# A nanobody against a FeoA-like domain, side chain by side chain

An arginine stands on a strand of this bacterial ferrous iron transporter FeoA-like domain-containing protein, a positive charge among mostly nonpolar neighbours. Nearby lies a helical patch rich in leucine and methionine. The binder modelled against this surface is a nanobody, whose three binding loops are called CDR1, CDR2 and CDR3.

Target sequence: MVLSKIDKGKEVTLRNIMGGRGIRSRLYSMGLIPGVKFTVLNENSSGPVMISLKDSRLAIGRGMAQKIVVD

Starting nanobody: EVQLVESGGGLVQPGRSLTLSCAASGFTVSDYEMTWYRQAPGKQRELVAFIVRDITGYADSVKGRFTISRDNAKNSIYLQMNSLRPEDTALYYCAAQEIPYAGSPPPEKYWGQGTQVTVSS

Backbone model:
Amino acid sequence: MVLSKIDKGKEVTLRNIMGGRGIRSRLYSMGLIPGVKFTVLNENSSGPVMISLKDSRLAIGRGMAQKIVVD
Amino acid sequence: EVQLVESGGGLVQPGRSLTLSCAASGFTVSDYEMTWYRQAPGKQRELVAFIVRDITGYADSVKGRFTISRDNAKNSIYLQMNSLRPEDTALYYCAAQEIPYAGSPPPEKYWGQGTQVTVSS
Repeated sequence: MVLSKIDKGKEVTLRNIMGGRGIRSRLYSMGLIPGVKFTVLNENSSGPVMISLKDSRLAIGRGMAQKIVVD
Repeated sequence: EVQLVESGGGLVQPGRSLTLSCAASGFTVSDYEMTWYRQAPGKQRELVAFIVRDITGYADSVKGRFTISRDNAKNSIYLQMNSLRPEDTALYYCAAQEIPYAGSPPPEKYWGQGTQVTVSS
């Protein structure tokens, strides 16, 4: 399932990032690597997807969230 | 330019309450992630509470006792601290960061000077 469709409050595990080498590398440097767990913080309707990764908050644009595969 | 000024600290007895304030200038608090941290002597700094947009979160050690809030008209955030314990003794300071976006360079984080809270009988 893609991150853009995950409901508020769910804890998910990163499986894959679809897209180019540049974006994958940048997301990996922020700790978004396969196997990491994080929680969706906001409603799945509009605007960026807000996540809690460790003790940090990160905004993920909707276009990018459609390329992040979680389970 | 960017300034964060904490206030409201003091010496209180266990079980009492305090409200901390963090007044911001140079940016709009509603556009930023605002966070309360604390650091006790000899300990590492720890996150206490955050507010970003309409989302709040708390450290497990303060859940149910502390409440973070934001007043956009005063460009300030607050930390209501109830049922204070000696373990809450620390320097409390606020921090501000533009919301970090995945795929973008991390924004600069700004820190206040802190306000001391001492809980002692």

All the structures and shifts in binding described here come from computation, not experiment. Residues are numbered sequentially along each chain, without an antibody numbering scheme.

At the start, the binder's Glu33 and Phe50 meet that arginine, the target's Arg57, while the CDR3 backbone hydrogen-bonds to the backbone of target Ala59. Each variant is made from the running best and compared with it.

## CDR3 along the target's strand

With valine in place of Ala102 in the binder's CDR3, predicted binding is essentially unchanged. Alanine rests against the target's Leu58 and Ile60 and shares a backbone hydrogen bond with Ala59. Valine keeps all this and reaches target Leu27, Met30 and Met64, but the added contact brings no clear gain, so alanine stays.

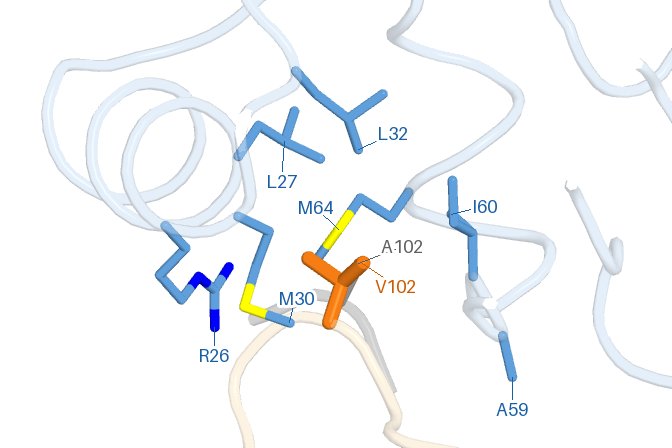
Valine (orange) in place of Ala102 (gray), with target residues in blue, including Leu27, Met30 and Met64. These views use one predicted model apiece and draw its polar contacts as dashes; only those that persist from model to model count as bonds in the text.

Next door, arginine in place of Tyr101 greatly reduces predicted binding. The tyrosine lies against the target's Pro48 and Ala59, whereas the arginine variant cannot be placed reliably. A flexible, charged chain is probably a poor substitute for a ring on this nonpolar surface.

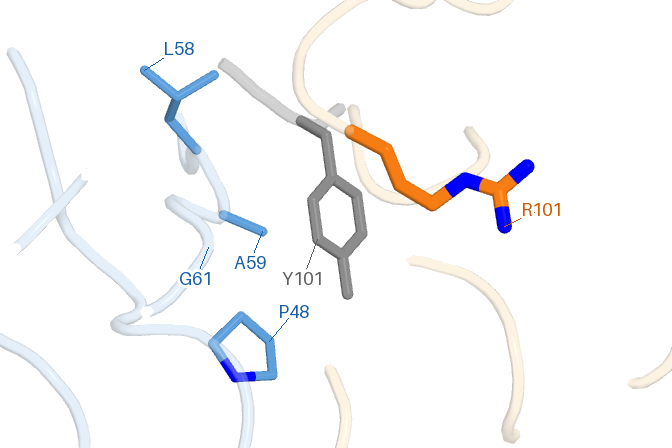
Arginine in place of Tyr101, laid onto the earlier pose near target Pro48 and Ala59.

Tyrosine in place of Ala102 reduces predicted binding. No dependable model of the complex emerges. The space beside the target's Leu58 and Ile60 accepts valine, but it may be too tight for an aromatic ring.

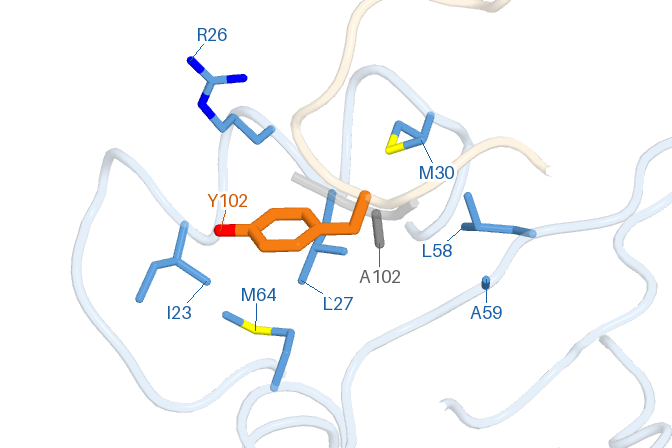
Tyrosine in place of Ala102, among target Leu27, Met30, Leu58 and Met64.

## CDR1 and CDR2 near the target's Arg57 and Leu41

Predicted binding is improved by isoleucine in place of Thr35 in CDR1, and this variant becomes the running best. Both side chains only graze the target's Arg57, so the contacts do not explain the gain.

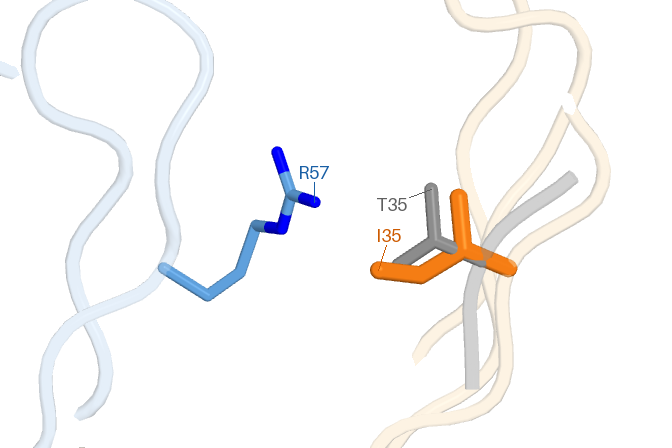
Isoleucine in place of Thr35, near target Arg57.

In CDR2, tryptophan in place of Ile55 reduces predicted binding. Isoleucine sits against the target's Leu41 and Met50. Tryptophan keeps both, adds Asn42 and hydrogen-bonds to the Leu41 backbone. The binder's Leu47 and Ile99 gain contacts too, but its Val52 loses touch with target Met50, so the bulky ring may shift the fit unfavorably.

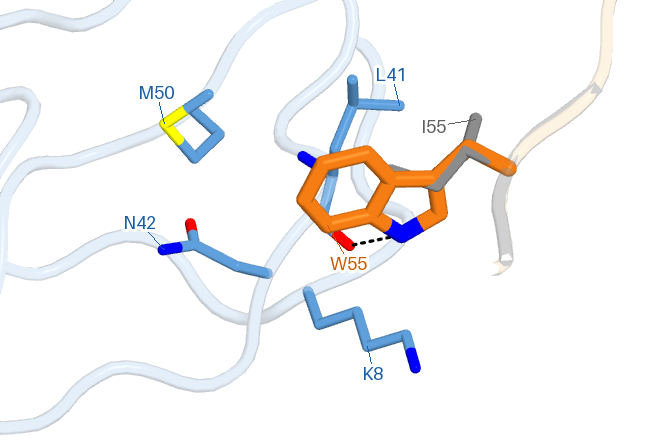
Tryptophan in place of Ile55 beside target Leu41, Asn42 and Met50, with the old binder laid onto the new pose.

## The helical patch and the neighbouring strand

Arginine in place of Glu98, together with valine in place of Ala102, leaves predicted binding about the same. Neither residue at CDR3 position 98 holds a lasting contact with the target. Valine trades the target's Leu58 for Arg26, Leu27, Met30 and Met64, again reaching the helices without evident benefit. Neither replacement is kept.

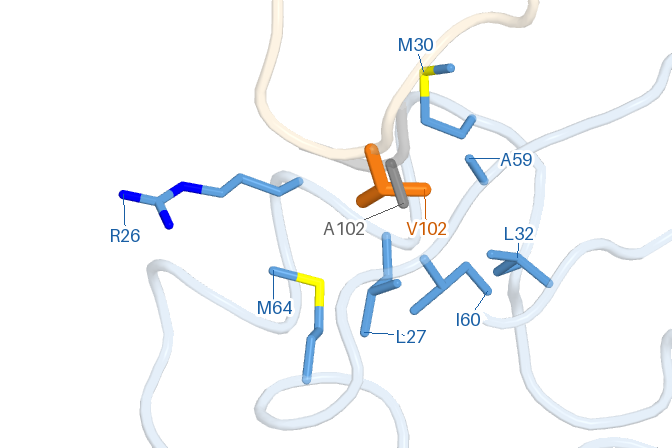
Valine in place of Ala102, facing target Arg26, Leu27, Met30 and Met64.

With threonine in place of Glu33 in CDR1, predicted binding is sharply reduced. Glutamate lies along the target's Arg57 and forms a salt bridge with it, a close pairing of opposite charges. Neutral threonine cannot do that, which may be why the variant finds no convincing position on the target.

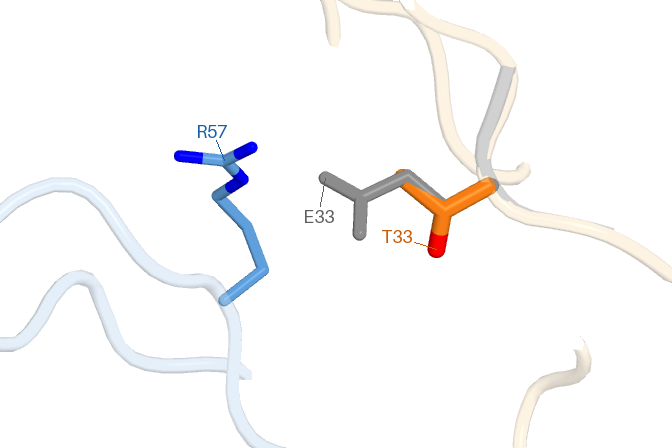
Threonine in place of Glu33, laid onto the earlier pose beside target Arg57.

Leucine in place of Tyr101 in CDR3 reduces predicted binding. Leucine still touches the target's Ala59 but loses Pro48. Aromatic rings often stack well against proline, so nonpolar character alone seems insufficient here.

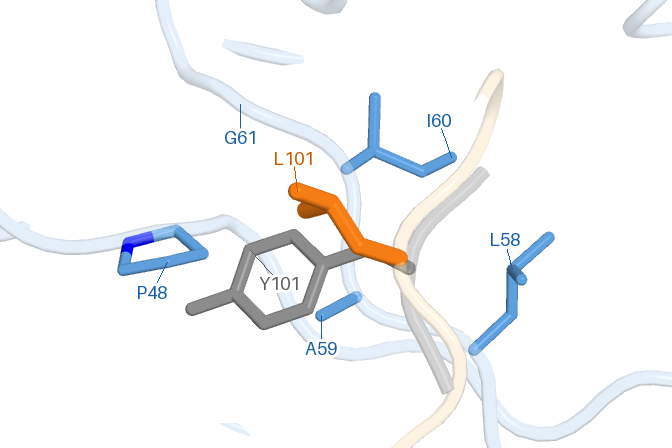
Leucine in place of Tyr101, near target Pro48 and Ala59.

A variant with arginine in place of Glu33 and alanine in place of Gly103 shows greatly reduced predicted binding. Its placement is uncertain. The first replacement would set a positive charge against the target's Arg57, and the second adds bulk where CDR3 skims target Arg26, Leu27 and Met30. Charge repulsion is a plausible cause, but the two effects cannot be separated.

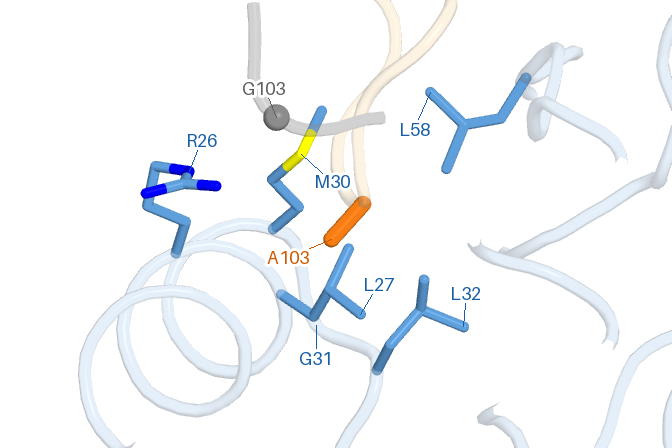
Alanine in place of Gly103, laid onto the earlier pose near target Arg26, Leu27 and Met30.

## Around the target's Arg57 and Leu58

Aspartate in place of Glu33, paired with tyrosine in place of Phe50 in CDR2, improves predicted binding. The shorter acid preserves the salt bridge to the target's Arg57, and the new ring lies against that arginine as the old one does. Elsewhere, the binder's Leu47, Pro100 and Ala102 pick up target Asp55, Arg57 and Ile60, respectively. The fit may be closer overall, though neither replacement can take the credit alone. Both enter the running best.

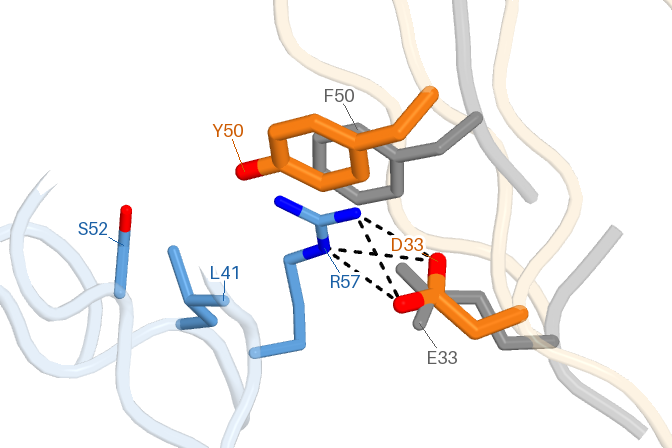
Aspartate in place of Glu33 and tyrosine in place of Phe50, with target Leu41, Ser52 and Arg57.

With phenylalanine back in place of Tyr50 and histidine in place of Pro100, predicted binding is improved. Phenylalanine touches the target's Leu41 as well as Arg57. In CDR3, histidine exchanges proline's contact with target Arg57 for Met30 and Leu58, while retaining the backbone hydrogen bond to Ala59. Spanning strand and helix may help, but the histidine is not tested alone. This variant becomes the running best.

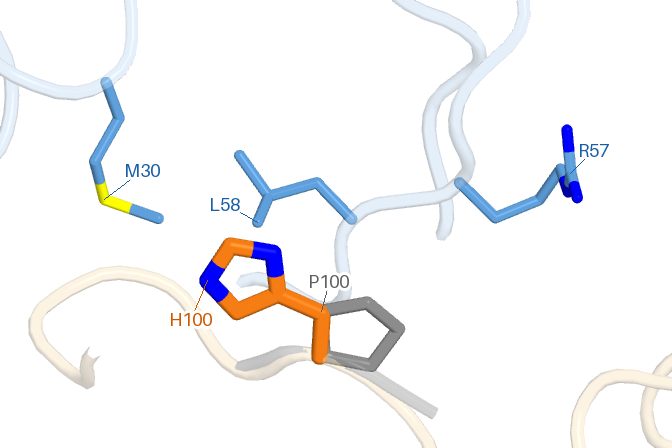
Histidine in place of Pro100, beside target Met30, Arg57 and Leu58.

Glutamine in place of Asp33 reduces predicted binding by a wide margin. It still hydrogen-bonds to the target's Arg57, but the salt bridge is gone. This suggests that the arginine needs a negative charge opposite it, and that a merely polar partner falls short.

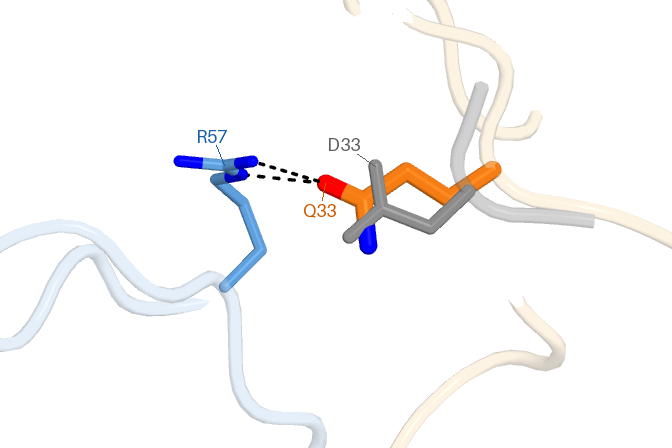
Glutamine in place of Asp33, facing target Arg57.

## The binder's aromatic rings and their neighbours

Predicted binding is roughly unchanged with tryptophan in place of Tyr101. The larger ring covers the same target residues, Pro48 and Ala59, consistent with a position that favors a flat aromatic face. The running best keeps tyrosine.

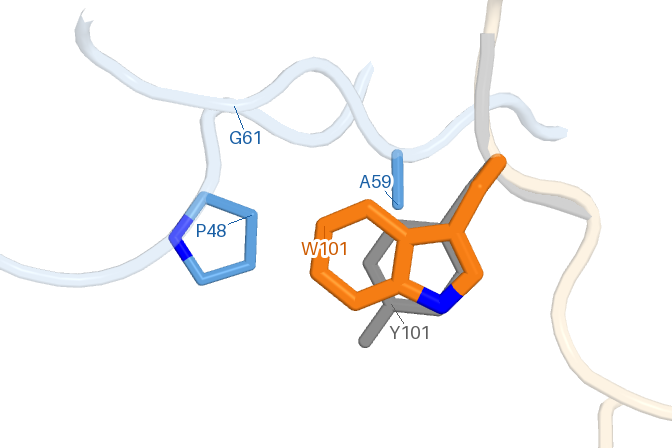
Tryptophan in place of Tyr101, with target Pro48, Ala59 and Gly61.

Isoleucine in place of Phe50 strongly reduces predicted binding. Phenylalanine lies against the target's Leu41 and Arg57, and without it the model settles on no trustworthy arrangement. A ring, whether phenylalanine or tyrosine, probably supports arginine's flat charged group better than a branched chain can.

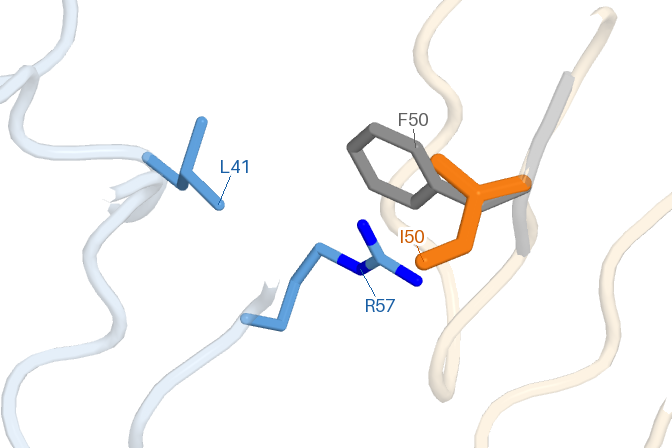
Isoleucine in place of Phe50, laid onto the earlier pose beside target Leu41 and Arg57.

Combining asparagine in place of Ile55 with arginine in place of Tyr101 leaves predicted binding much reduced. The original residues cover the target's Leu41, Asn42 and Met50 on one side and Pro48 and Ala59 on the other, while the new contacts cannot be assigned with confidence. Arginine at binder position 101 is very costly alone in an earlier variant, so this says little about asparagine.

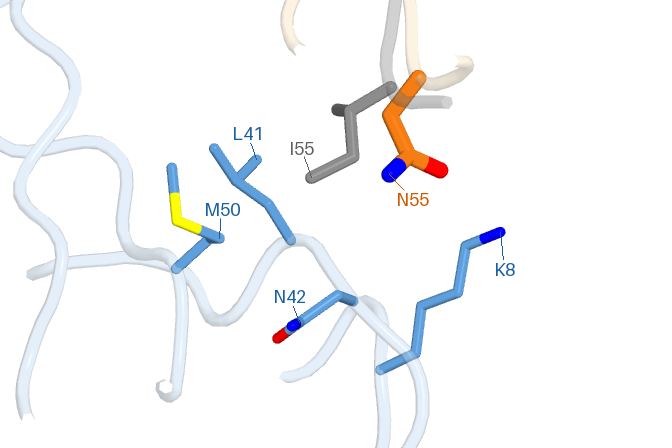
Asparagine in place of Ile55, laid onto the earlier pose near target Leu41, Asn42 and Met50.

With methionine in place of Asp33, predicted binding is severely reduced. Methionine offers no charge to pair with the target's Arg57, and the complex is poorly defined. As with threonine and glutamine, the missing acid is the likely cause.

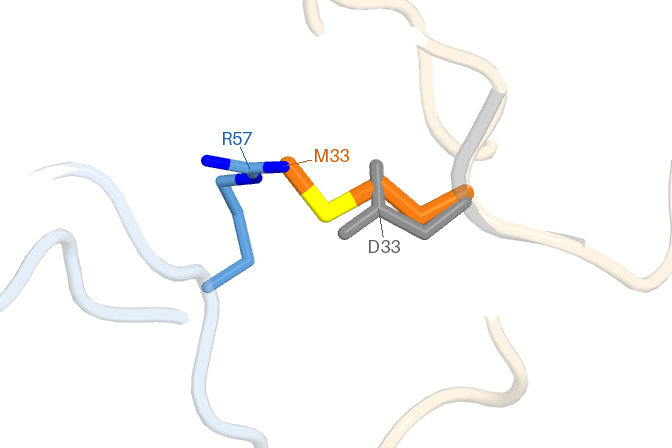
Methionine in place of Asp33, laid onto the earlier pose next to target Arg57.

## CDR3 between strand and helices

Proline in place of Tyr101, along with leucine in place of Gly103, greatly reduces predicted binding. Leucine reaches further than glycine, resting on the target's Arg26 and Leu27, with a backbone hydrogen bond to Arg26. Proline, however, gives up target Pro48 and only brushes Met30 and Ala59, and the binder's Ala102 loses target Leu58. Losing the aromatic ring and constraining the backbone may outweigh the new contacts, though leucine could also contribute to the drop.

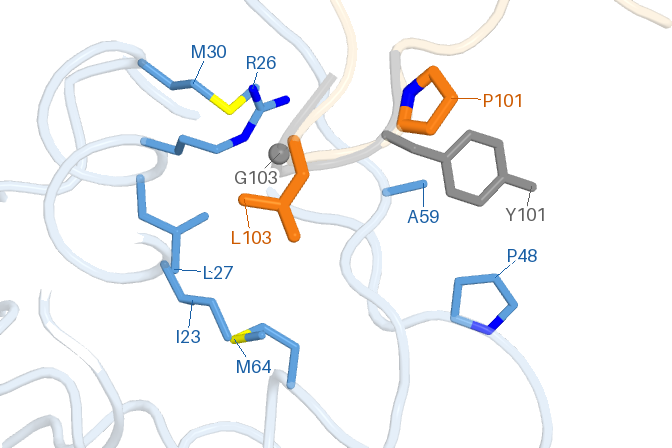
Proline in place of Tyr101 and leucine in place of Gly103, with target Arg26, Leu27, Pro48 and Ala59.

For tryptophan in place of Ile99 plus methionine in place of His100, predicted binding is steeply reduced. Isoleucine makes only glancing contact with the target's Met50 and Ala59, while histidine sits against Met30 and Leu58. The variant yields no reliable complex, so crowding by tryptophan and loss of the histidine's fit both remain possible causes.

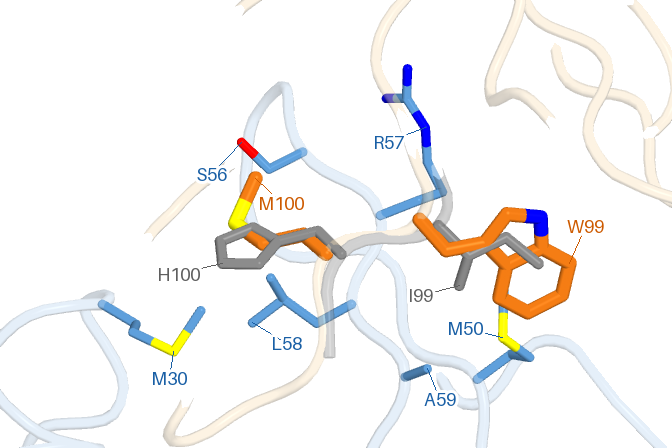
Tryptophan in place of Ile99 and methionine in place of His100, near target Met30, Met50, Leu58 and Ala59.

Leucine in place of both Ile55 and Ala102 reduces predicted binding. In CDR2, leucine touches the same target residues as isoleucine. In CDR3, it gains the target's Leu27 and Leu32 but loses Leu58, with the Ala59 hydrogen bond intact. Excess bulk at binder position 102 would fit the tyrosine result there, although either replacement could be responsible.

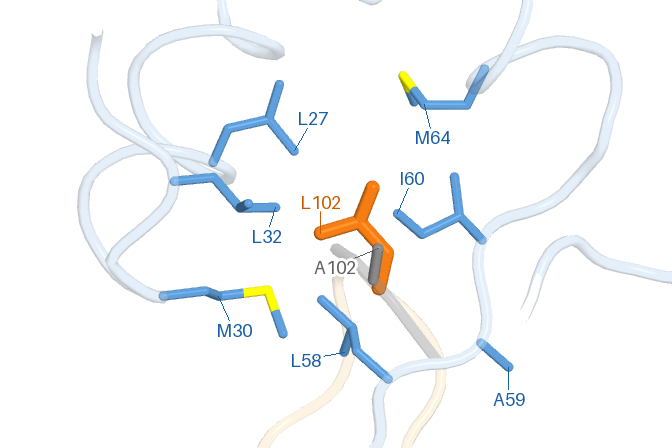
Leucine in place of Ala102, among target Leu27, Met30, Leu32, Leu58 and Ile60.

## The whole interface

The best design overall carries aspartate in place of Glu33, isoleucine in place of Thr35 and histidine in place of Pro100, with position 50 back at phenylalanine. Its predicted binding is greatly improved over the start, and its interface is modelled with confidence.

Final nanobody: EVQLVESGGGLVQPGRSLTLSCAASGFTVSDYDMIWYRQAPGKQRELVAFIVRDITGYADSVKGRFTISRDNAKNSIYLQMNSLRPEDTALYYCAAQEIHYAGSPPPEKYWGQGTQVTVSS

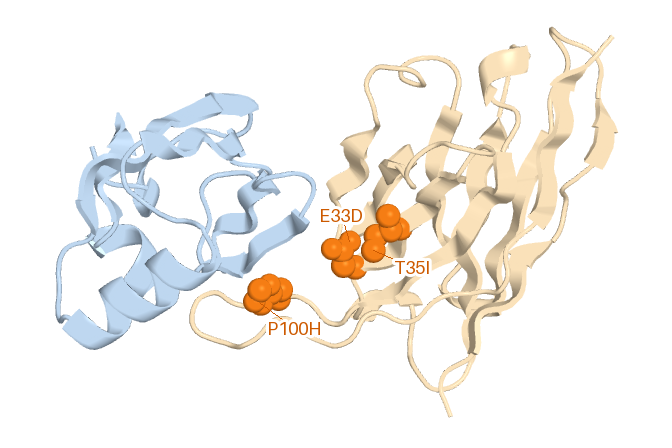
The final complex, with the target pale blue, the binder pale orange and the side chains that differ from the start as orange spheres.

The predictions favor a binder that meets the target's Arg57 with an acid at position 33 and an aromatic ring at position 50, aspartate and phenylalanine in the best design. They also favor tyrosine or tryptophan at binder position 101, over target Pro48, flanked by backbone hydrogen bonds from positions 100 and 102 to target Ala59.

Around these anchors, the preferred binder has isoleucine at 35 and 55 and a small side chain, alanine or valine, at 102. Histidine at 100 belongs to the best combination, though its own share is unknown. The predictions argue against a neutral or positive residue at 33, a nonaromatic one at 50 or 101, and a large ring at 55 or 102. Touching more of this target does not by itself improve predicted binding.